# Substitutions in a minibinder against a Bradyrhizobium DUF2934 protein

The starting design was a 70-residue helical minibinder that lay against the helices of its target, a DUF2934 domain-containing protein from Bradyrhizobium. All structures and binding effects described here came from computation, not from measurement.

Target sequence: MEDSQSHLRAKADKYRVFARWLSDRETAQRILTLTNELEQRASAMEKPSEEDIRKRAHELWEHAGKPENRDEEFWHLAEQELRNADKSSPLRTPDNL

Starting design: SSDEDFVNAASSLLDDVEEDLGLKVLLSVLEQARDRLKAIIKAGKGSSVIRKRFKIIKKRIKETKAKLAN

Co-folded model of the target and the binder:
Amino acid sequence: MEDSQSHLRAKADKYRVFARWLSDRETAQRILTLTNELEQRASAMEKPSEEDIRKRAHELWEHAGKPENRDEEFWHLAEQELRNADKSSPLRTPDNL
Amino acid sequence: SSDEDFVNAASSLLDDVEEDLGLKVLLSVLEQARDRLKAIIKAGKGSSVIRKRFKIIKKRIKETKAKLAN
């Protein structure tokens, strides 16, 4: 029995509206923190678009030196990266030279 | 009114608040709902529905404080 993306967003919406009416700022902030977590979980369930996957896969392929016959490998990496954008993916440092 | 909107929203969320955020947050929400209901009643707008909700909220406050004391 999974929470659906729409269930998480509906719950977050209810809490966001409710937090606006609270006079206790500490309680409101705790509720808003939960709201943000619910929305992030719902976003993690969102399927990345095929266009976004293709763009990212092309970037990864170029960065790897344009290796031949590995298009599907970079497609898979891009898809995994976009699905897990806010999770424990490896740190990517800026290009430092 | 905004007080009635708050009480309606709070009443629909109390079990979720207890489950997701715990008894201390629940108590804060309940006490705010109690105060808003009391204000409605003191303003002369205390319908039978409002007074029933007031009794329900007060009962849950008592239960919540008992759970926190254990």
């Amino acid at each position: 029995m999974e929470d659906s993306q729409s269930h998480l967003r509906a719950k977050a919406d209810k809490y966001r509206v409710f937090a606006r009416w609270l006079s206790d700022r500490e309680t409101a902030q705790r509720i808003l923190t939960l709201t943000n977590e619910l929305e992030q979980r719902a976003s993690a369930m969102e399927k990345p678009s095929e266009e976004d996957i293709r763009k990212r896969a092309h970037e990864l392929w170029e960065h790897a030196g344009k290796p031949e016959n590995r298009d599907e490998e970079f497609w898979h990496l891009a898809e995994q990266e976009l699905r897990n954008a806010d999770k424990s993916s490896p740190l990517r440092t800026p290009d430092n030279l | 009114s905004s007080d009635e909107d708050f009480v309606n929203a709070a009443s629909s969320l109390l079990d979720d608040v207890e489950e997701d955020l715990g008894l201390k947050v629940l108590l804060s929400v309940l006490e705010q709902a109690r105060d808003r209901l009391k204000a409605i009643i003191k303003a002369g707008k205390g319908s039978s529905v409002i007074r029933k909700r007031f009794k329900i909220i007060k009962k849950r406050i008592k239960e919540t404080k008992a759970k926190l004391a254990n």

The binder's first helix covered a hydrophobic patch, with F6 resting on target F18, W21 and L22. The following loop crossed target K11, K14 and Y15. The second helix ran from target L34 back toward the patch, where binder R36 hydrogen-bonded to the backbone of target W21. Each trial modified the template, meaning the best design so far, and was compared with it.

1. S to L at position 28, together with V to I at position 29, increased predicted affinity and gave a new template. In the second helix, S28 had hydrogen-bonded to target D24 and T27, whereas leucine lay against target T27, R30 and I31. Position 29 stayed on target F18, and a shift in pose brought binder A9 there too. Greater burial of nonpolar surface probably helped, although neither substitution was tested alone.

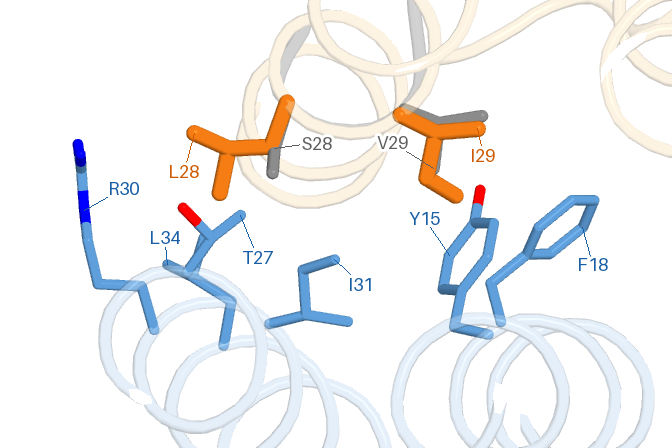
S to L at 28 and V to I at 29 near target F18, T27, R30 and I31, with the old binder laid onto the new pose (old side chains gray, new ones orange, target residues blue). The close-ups each come from a single predicted structure, whose polar contacts are dashed; the description keeps to bonds found in a majority of the models.

2. V to I at position 25 ranked higher and was carried forward. This second-helix valine had touched target Y15 and L34, and isoleucine kept both while reaching target T35. Its extra methyl group seemed to fill the site more completely.

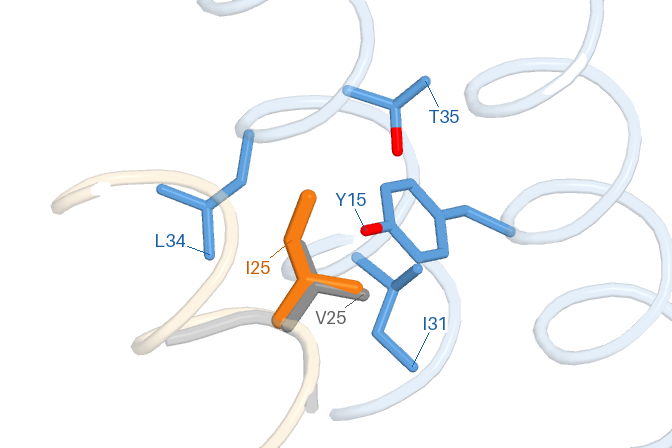
V to I at 25, with target Y15, I31, L34 and T35.

3. With E to P at position 18, computed binding went down sharply, and the template was retained. The loop glutamate had formed a salt bridge with target K11 and a hydrogen bond with target Y15. Proline can replace neither and may also have distorted the loop, but the variant had no reliable pose from which to judge.

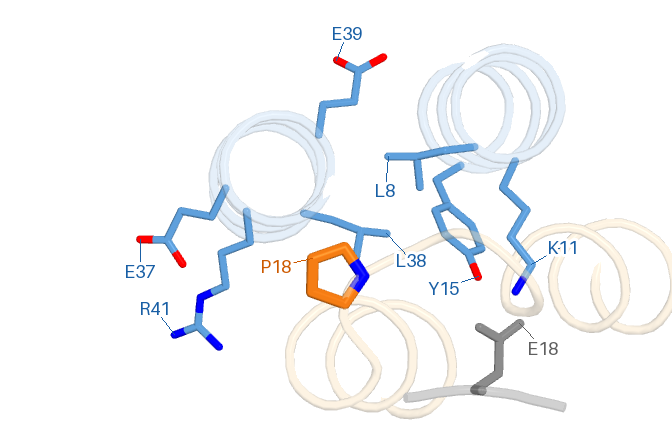
E to P at 18, laid onto the earlier pose, near target K11, Y15, L38 and R41.

4. L to D at position 13, combined with I to F at position 25, ranked lower and was dropped. The loop leucine had rested on target K14 and F18, while aspartate left F18 and formed salt bridges with target K11 and K14. Phenylalanine kept target Y15 but exchanged L34 and T35 for F18 and I31. The pose shifted, and the first helix lost contacts with target W21 and F18. Lost packing may have outweighed the new charge pairs, though the two substitutions could not be judged separately.

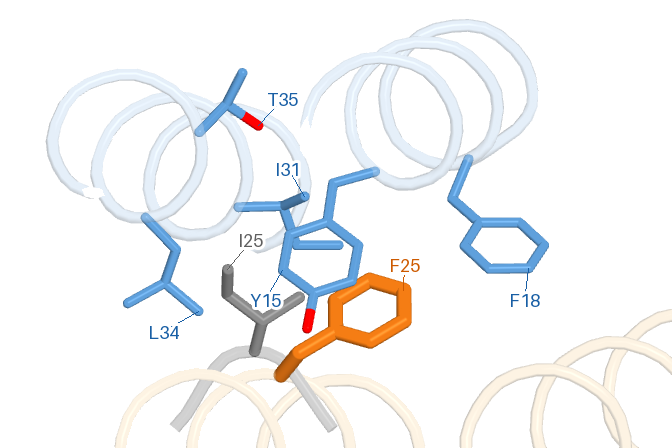
I to F at 25, with target Y15, F18, I31, L34 and T35.

5. F to V at position 6 was predicted to weaken binding greatly and was rejected. The phenylalanine ring had spanned target F18, W21 and L22, and without it the binder could not be placed with confidence. Valine was probably too short to cover this patch.

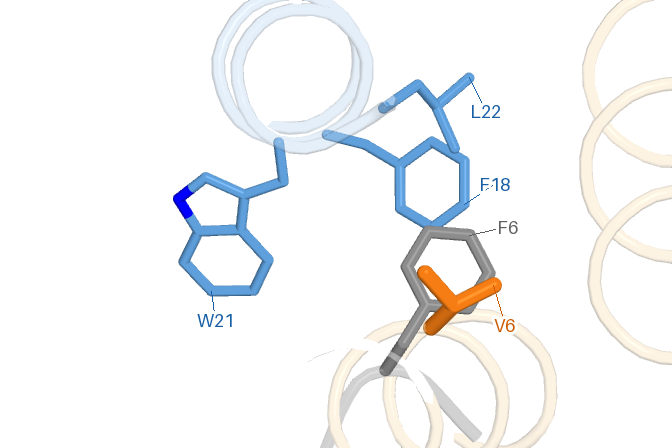
F to V at 6, with target F18, W21 and L22.

6. S to V at position 2, paired with F to L at position 6, ranked far lower and was discarded. Binder S2 had only grazed target W21, whereas F6 had sat squarely on the patch. No dependable pose emerged. Taken with trial 5, this suggested a need for the aromatic ring, although position 2 may have contributed.

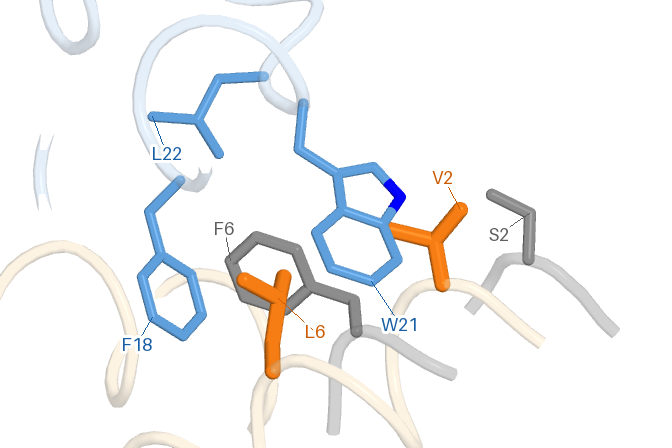
F to L at 6 and S to V at 2, laid onto the earlier pose, near target F18, W21 and L22.

7. R to Q at position 36 decreased predicted affinity steeply, so the template stood. In that template, the second-helix arginine only brushed target W21 and L22. Such slight contact did not explain why the variant lacked a credible pose.

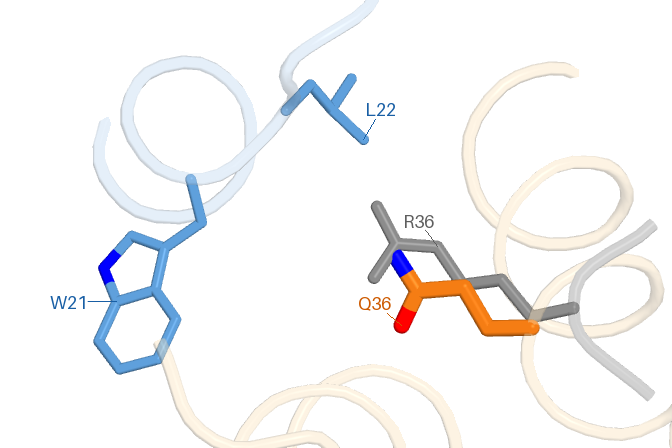
R to Q at 36, with target W21 and L22.

8. After E to D at position 19 and I to N at position 56, computed binding went up, and both substitutions entered the template. In the loop, E19 had made no lasting contact, while aspartate lightly touched target L38 and R41. Position 56, in the third helix, stayed clear of the target. Binder D16 took over the salt bridge to target K11 from binder E18, which also released target Y15. An acid near R41 may have helped, but neither substitution was isolated. Since the E18 contacts appeared dispensable, loop distortion became the likelier explanation for trial 3.

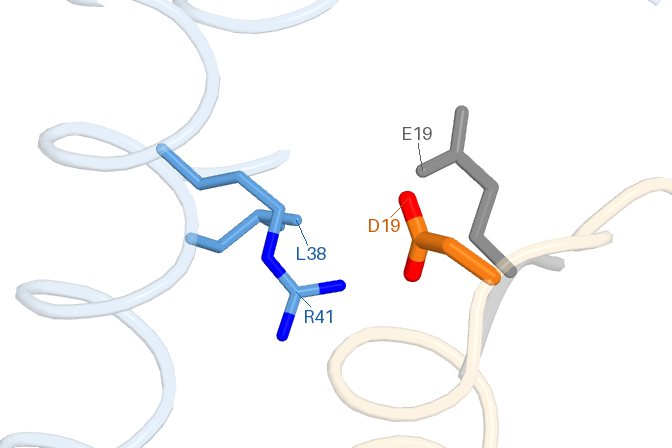
E to D at 19, with target L38 and R41.

9. R to I at position 36 ranked lower and was not kept. In the current template, arginine hydrogen-bonded to the backbone of target W21, which an isoleucine side chain cannot do. Packing on target F18, L34 and T35 also thinned elsewhere, although binder L21 gained contact with target L34. The arginine may therefore have helped to seat the binder.

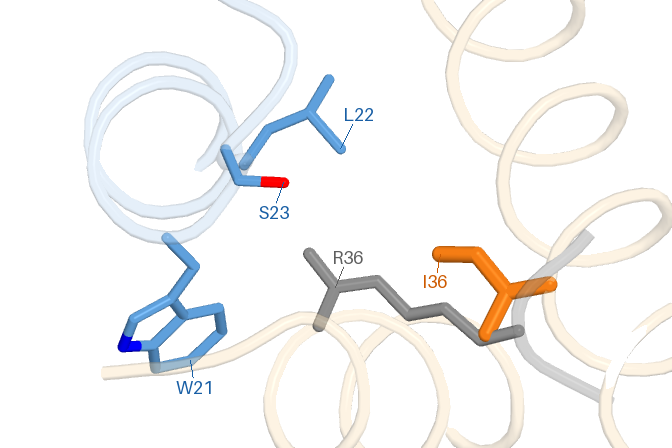
R to I at 36, with target W21, L22 and S23.

10. With R to G at position 36, predicted affinity decreased greatly, and arginine was retained. Glycine removed the side chain that had reached the backbone of target W21, and no trustworthy pose was found. Its flexibility may also have loosened the helix, though that would not account for glutamine or isoleucine.

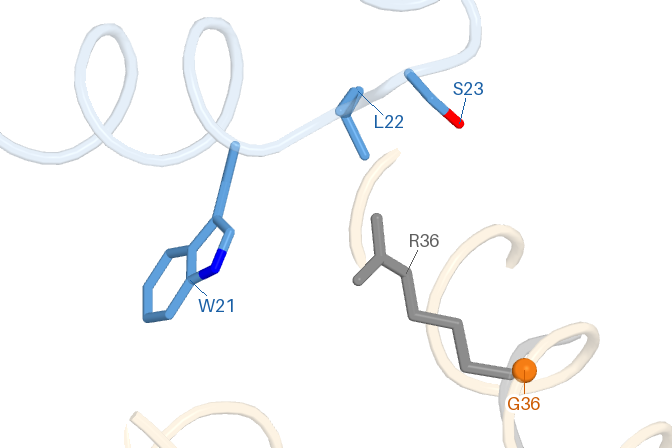
R to G at 36, laid onto the earlier pose, near target W21, L22 and S23.

11. K to M at position 24 left computed binding essentially unchanged, and the template kept lysine. Both side chains leaned from the second helix onto target L34, suggesting that the nonpolar stem mattered more than the charge.

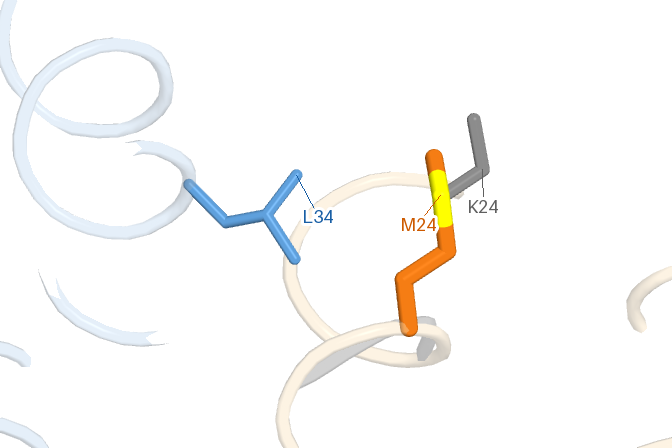
K to M at 24, with target L34.

12. G to E at position 22 was predicted to strengthen binding and was adopted. Glycine, early in the second helix, had scarcely reached target Y15. Glutamate hydrogen-bonded to that tyrosine, lay against target L38 and replaced binder D16 as the salt-bridge partner of target K11. Its length and negative charge apparently suited this mixed polar and nonpolar site.

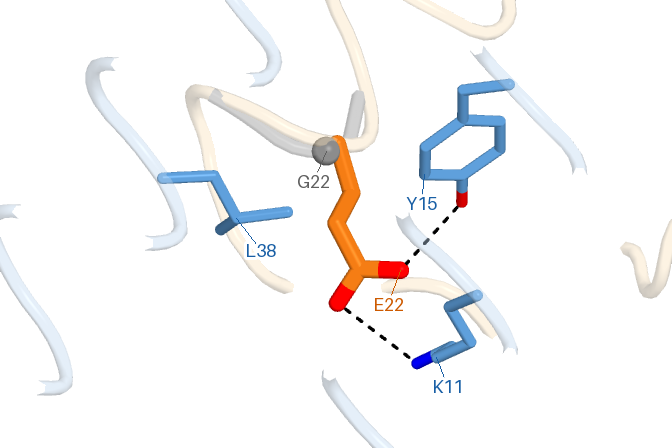
G to E at 22, with target K11, Y15 and L38.

13. Q to Y at position 32 ranked about level with the template and was set aside. This second-helix glutamine had contacted target L22 and T27. Tyrosine kept L22 but traded T27 for hydrogen bonds to target S23, evidently an even exchange.

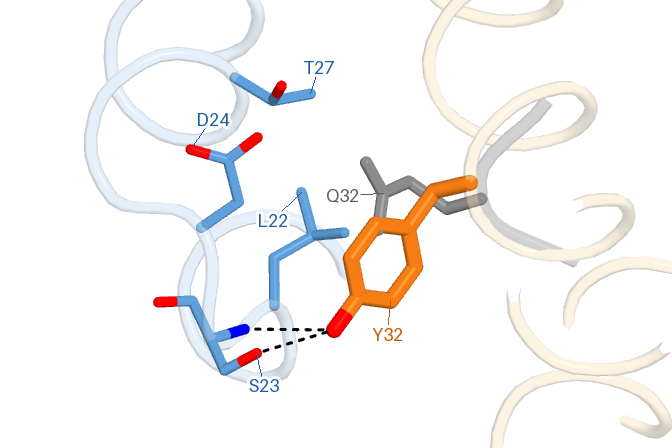
Q to Y at 32, with target L22, S23, D24 and T27.

14. I to H at position 25 sent computed binding far down, so isoleucine stayed. It had nestled among target Y15, L34 and T35, whereas the histidine variant could not be positioned reliably. A polar ring probably fitted poorly where valine and isoleucine had been accommodated.

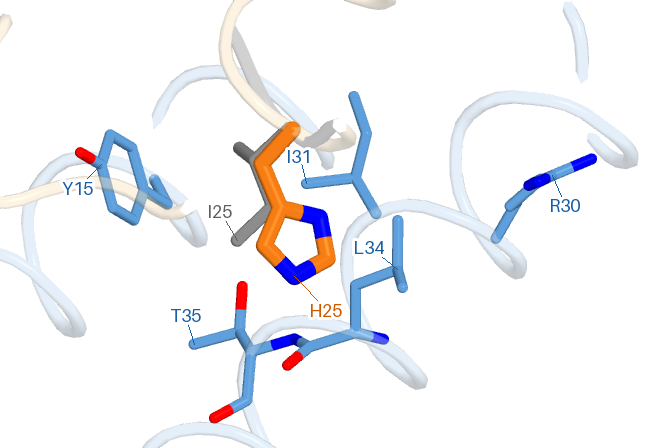
I to H at 25, laid onto the earlier pose, near target Y15, I31, L34 and T35.

15. A to V at position 10 made little difference to predicted affinity and was not adopted. Valine turned a glancing contact with target F18 into firmer packing, but binder D5, in the same helix, lost target W21. The gain and loss may have cancelled.

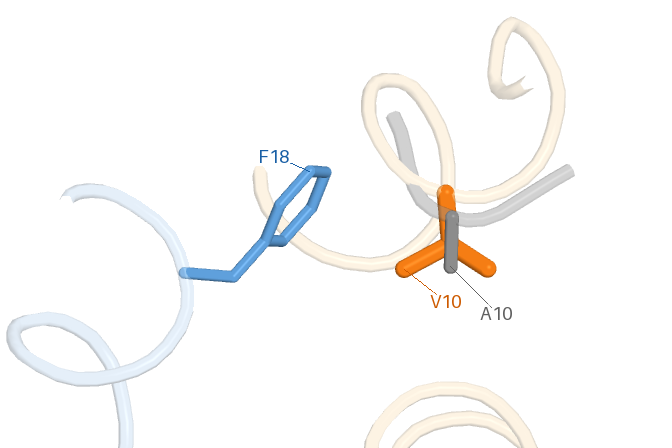
A to V at 10, with target F18.

16. S to K at position 48 ranked about the same, leaving the template as it was. Neither residue at this third-helix site engaged the target, consistent with the neutral result.

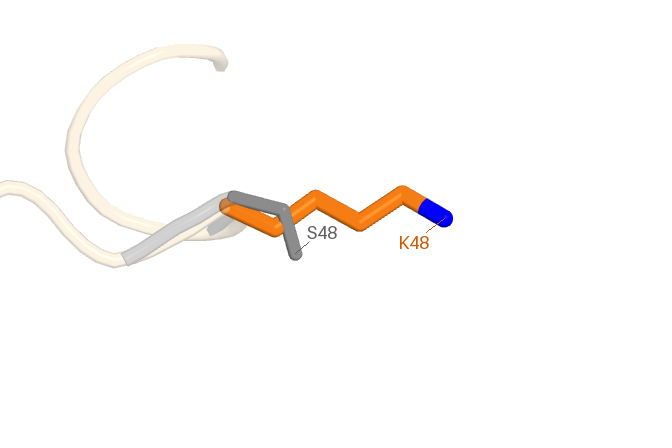
S to K at 48, with no target residue near enough to be drawn.

The best design was the template produced in trial 12, which ranked far higher than the start and had a confidently predicted interface. Its new residues were D19, E22, I25, L28, I29 and N56.

Final design: SSDEDFVNAASSLLDDVEDDLELKILLLILEQARDRLKAIIKAGKGSSVIRKRFKNIKKRIKETKAKLAN

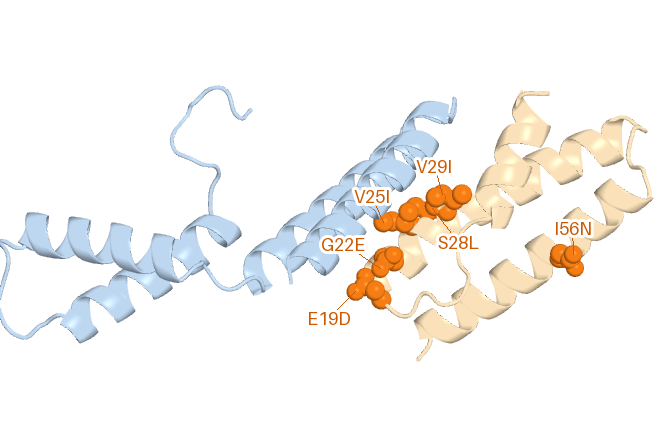
The final complex, with the target pale blue, the binder pale orange and side chains that differ from the start as orange spheres.

The predictions favored a hydrophobic interface edged with acids. On target F18, W21 and L22, they favored an aromatic ring at binder position 6, supported by A9, L13 and I29. Along the second helix, they favored aliphatic side chains, with I25 against target Y15, L34 and T35, and L28 against target T27, R30 and I31. At the edge, binder E22 paired with target K11 and Y15, while binder D19 and D20 formed salt bridges with target R41 in the final model. Arginine at 36 outranked every replacement tried, even though it was not among the final steady contacts. Positions 10, 24, 32 and 48 tolerated their substitutions without benefit. The predictions argued against proline at 18, histidine at 25 and smaller aliphatic residues at 6, and against combining an acid at 13 with a bulky ring at 25.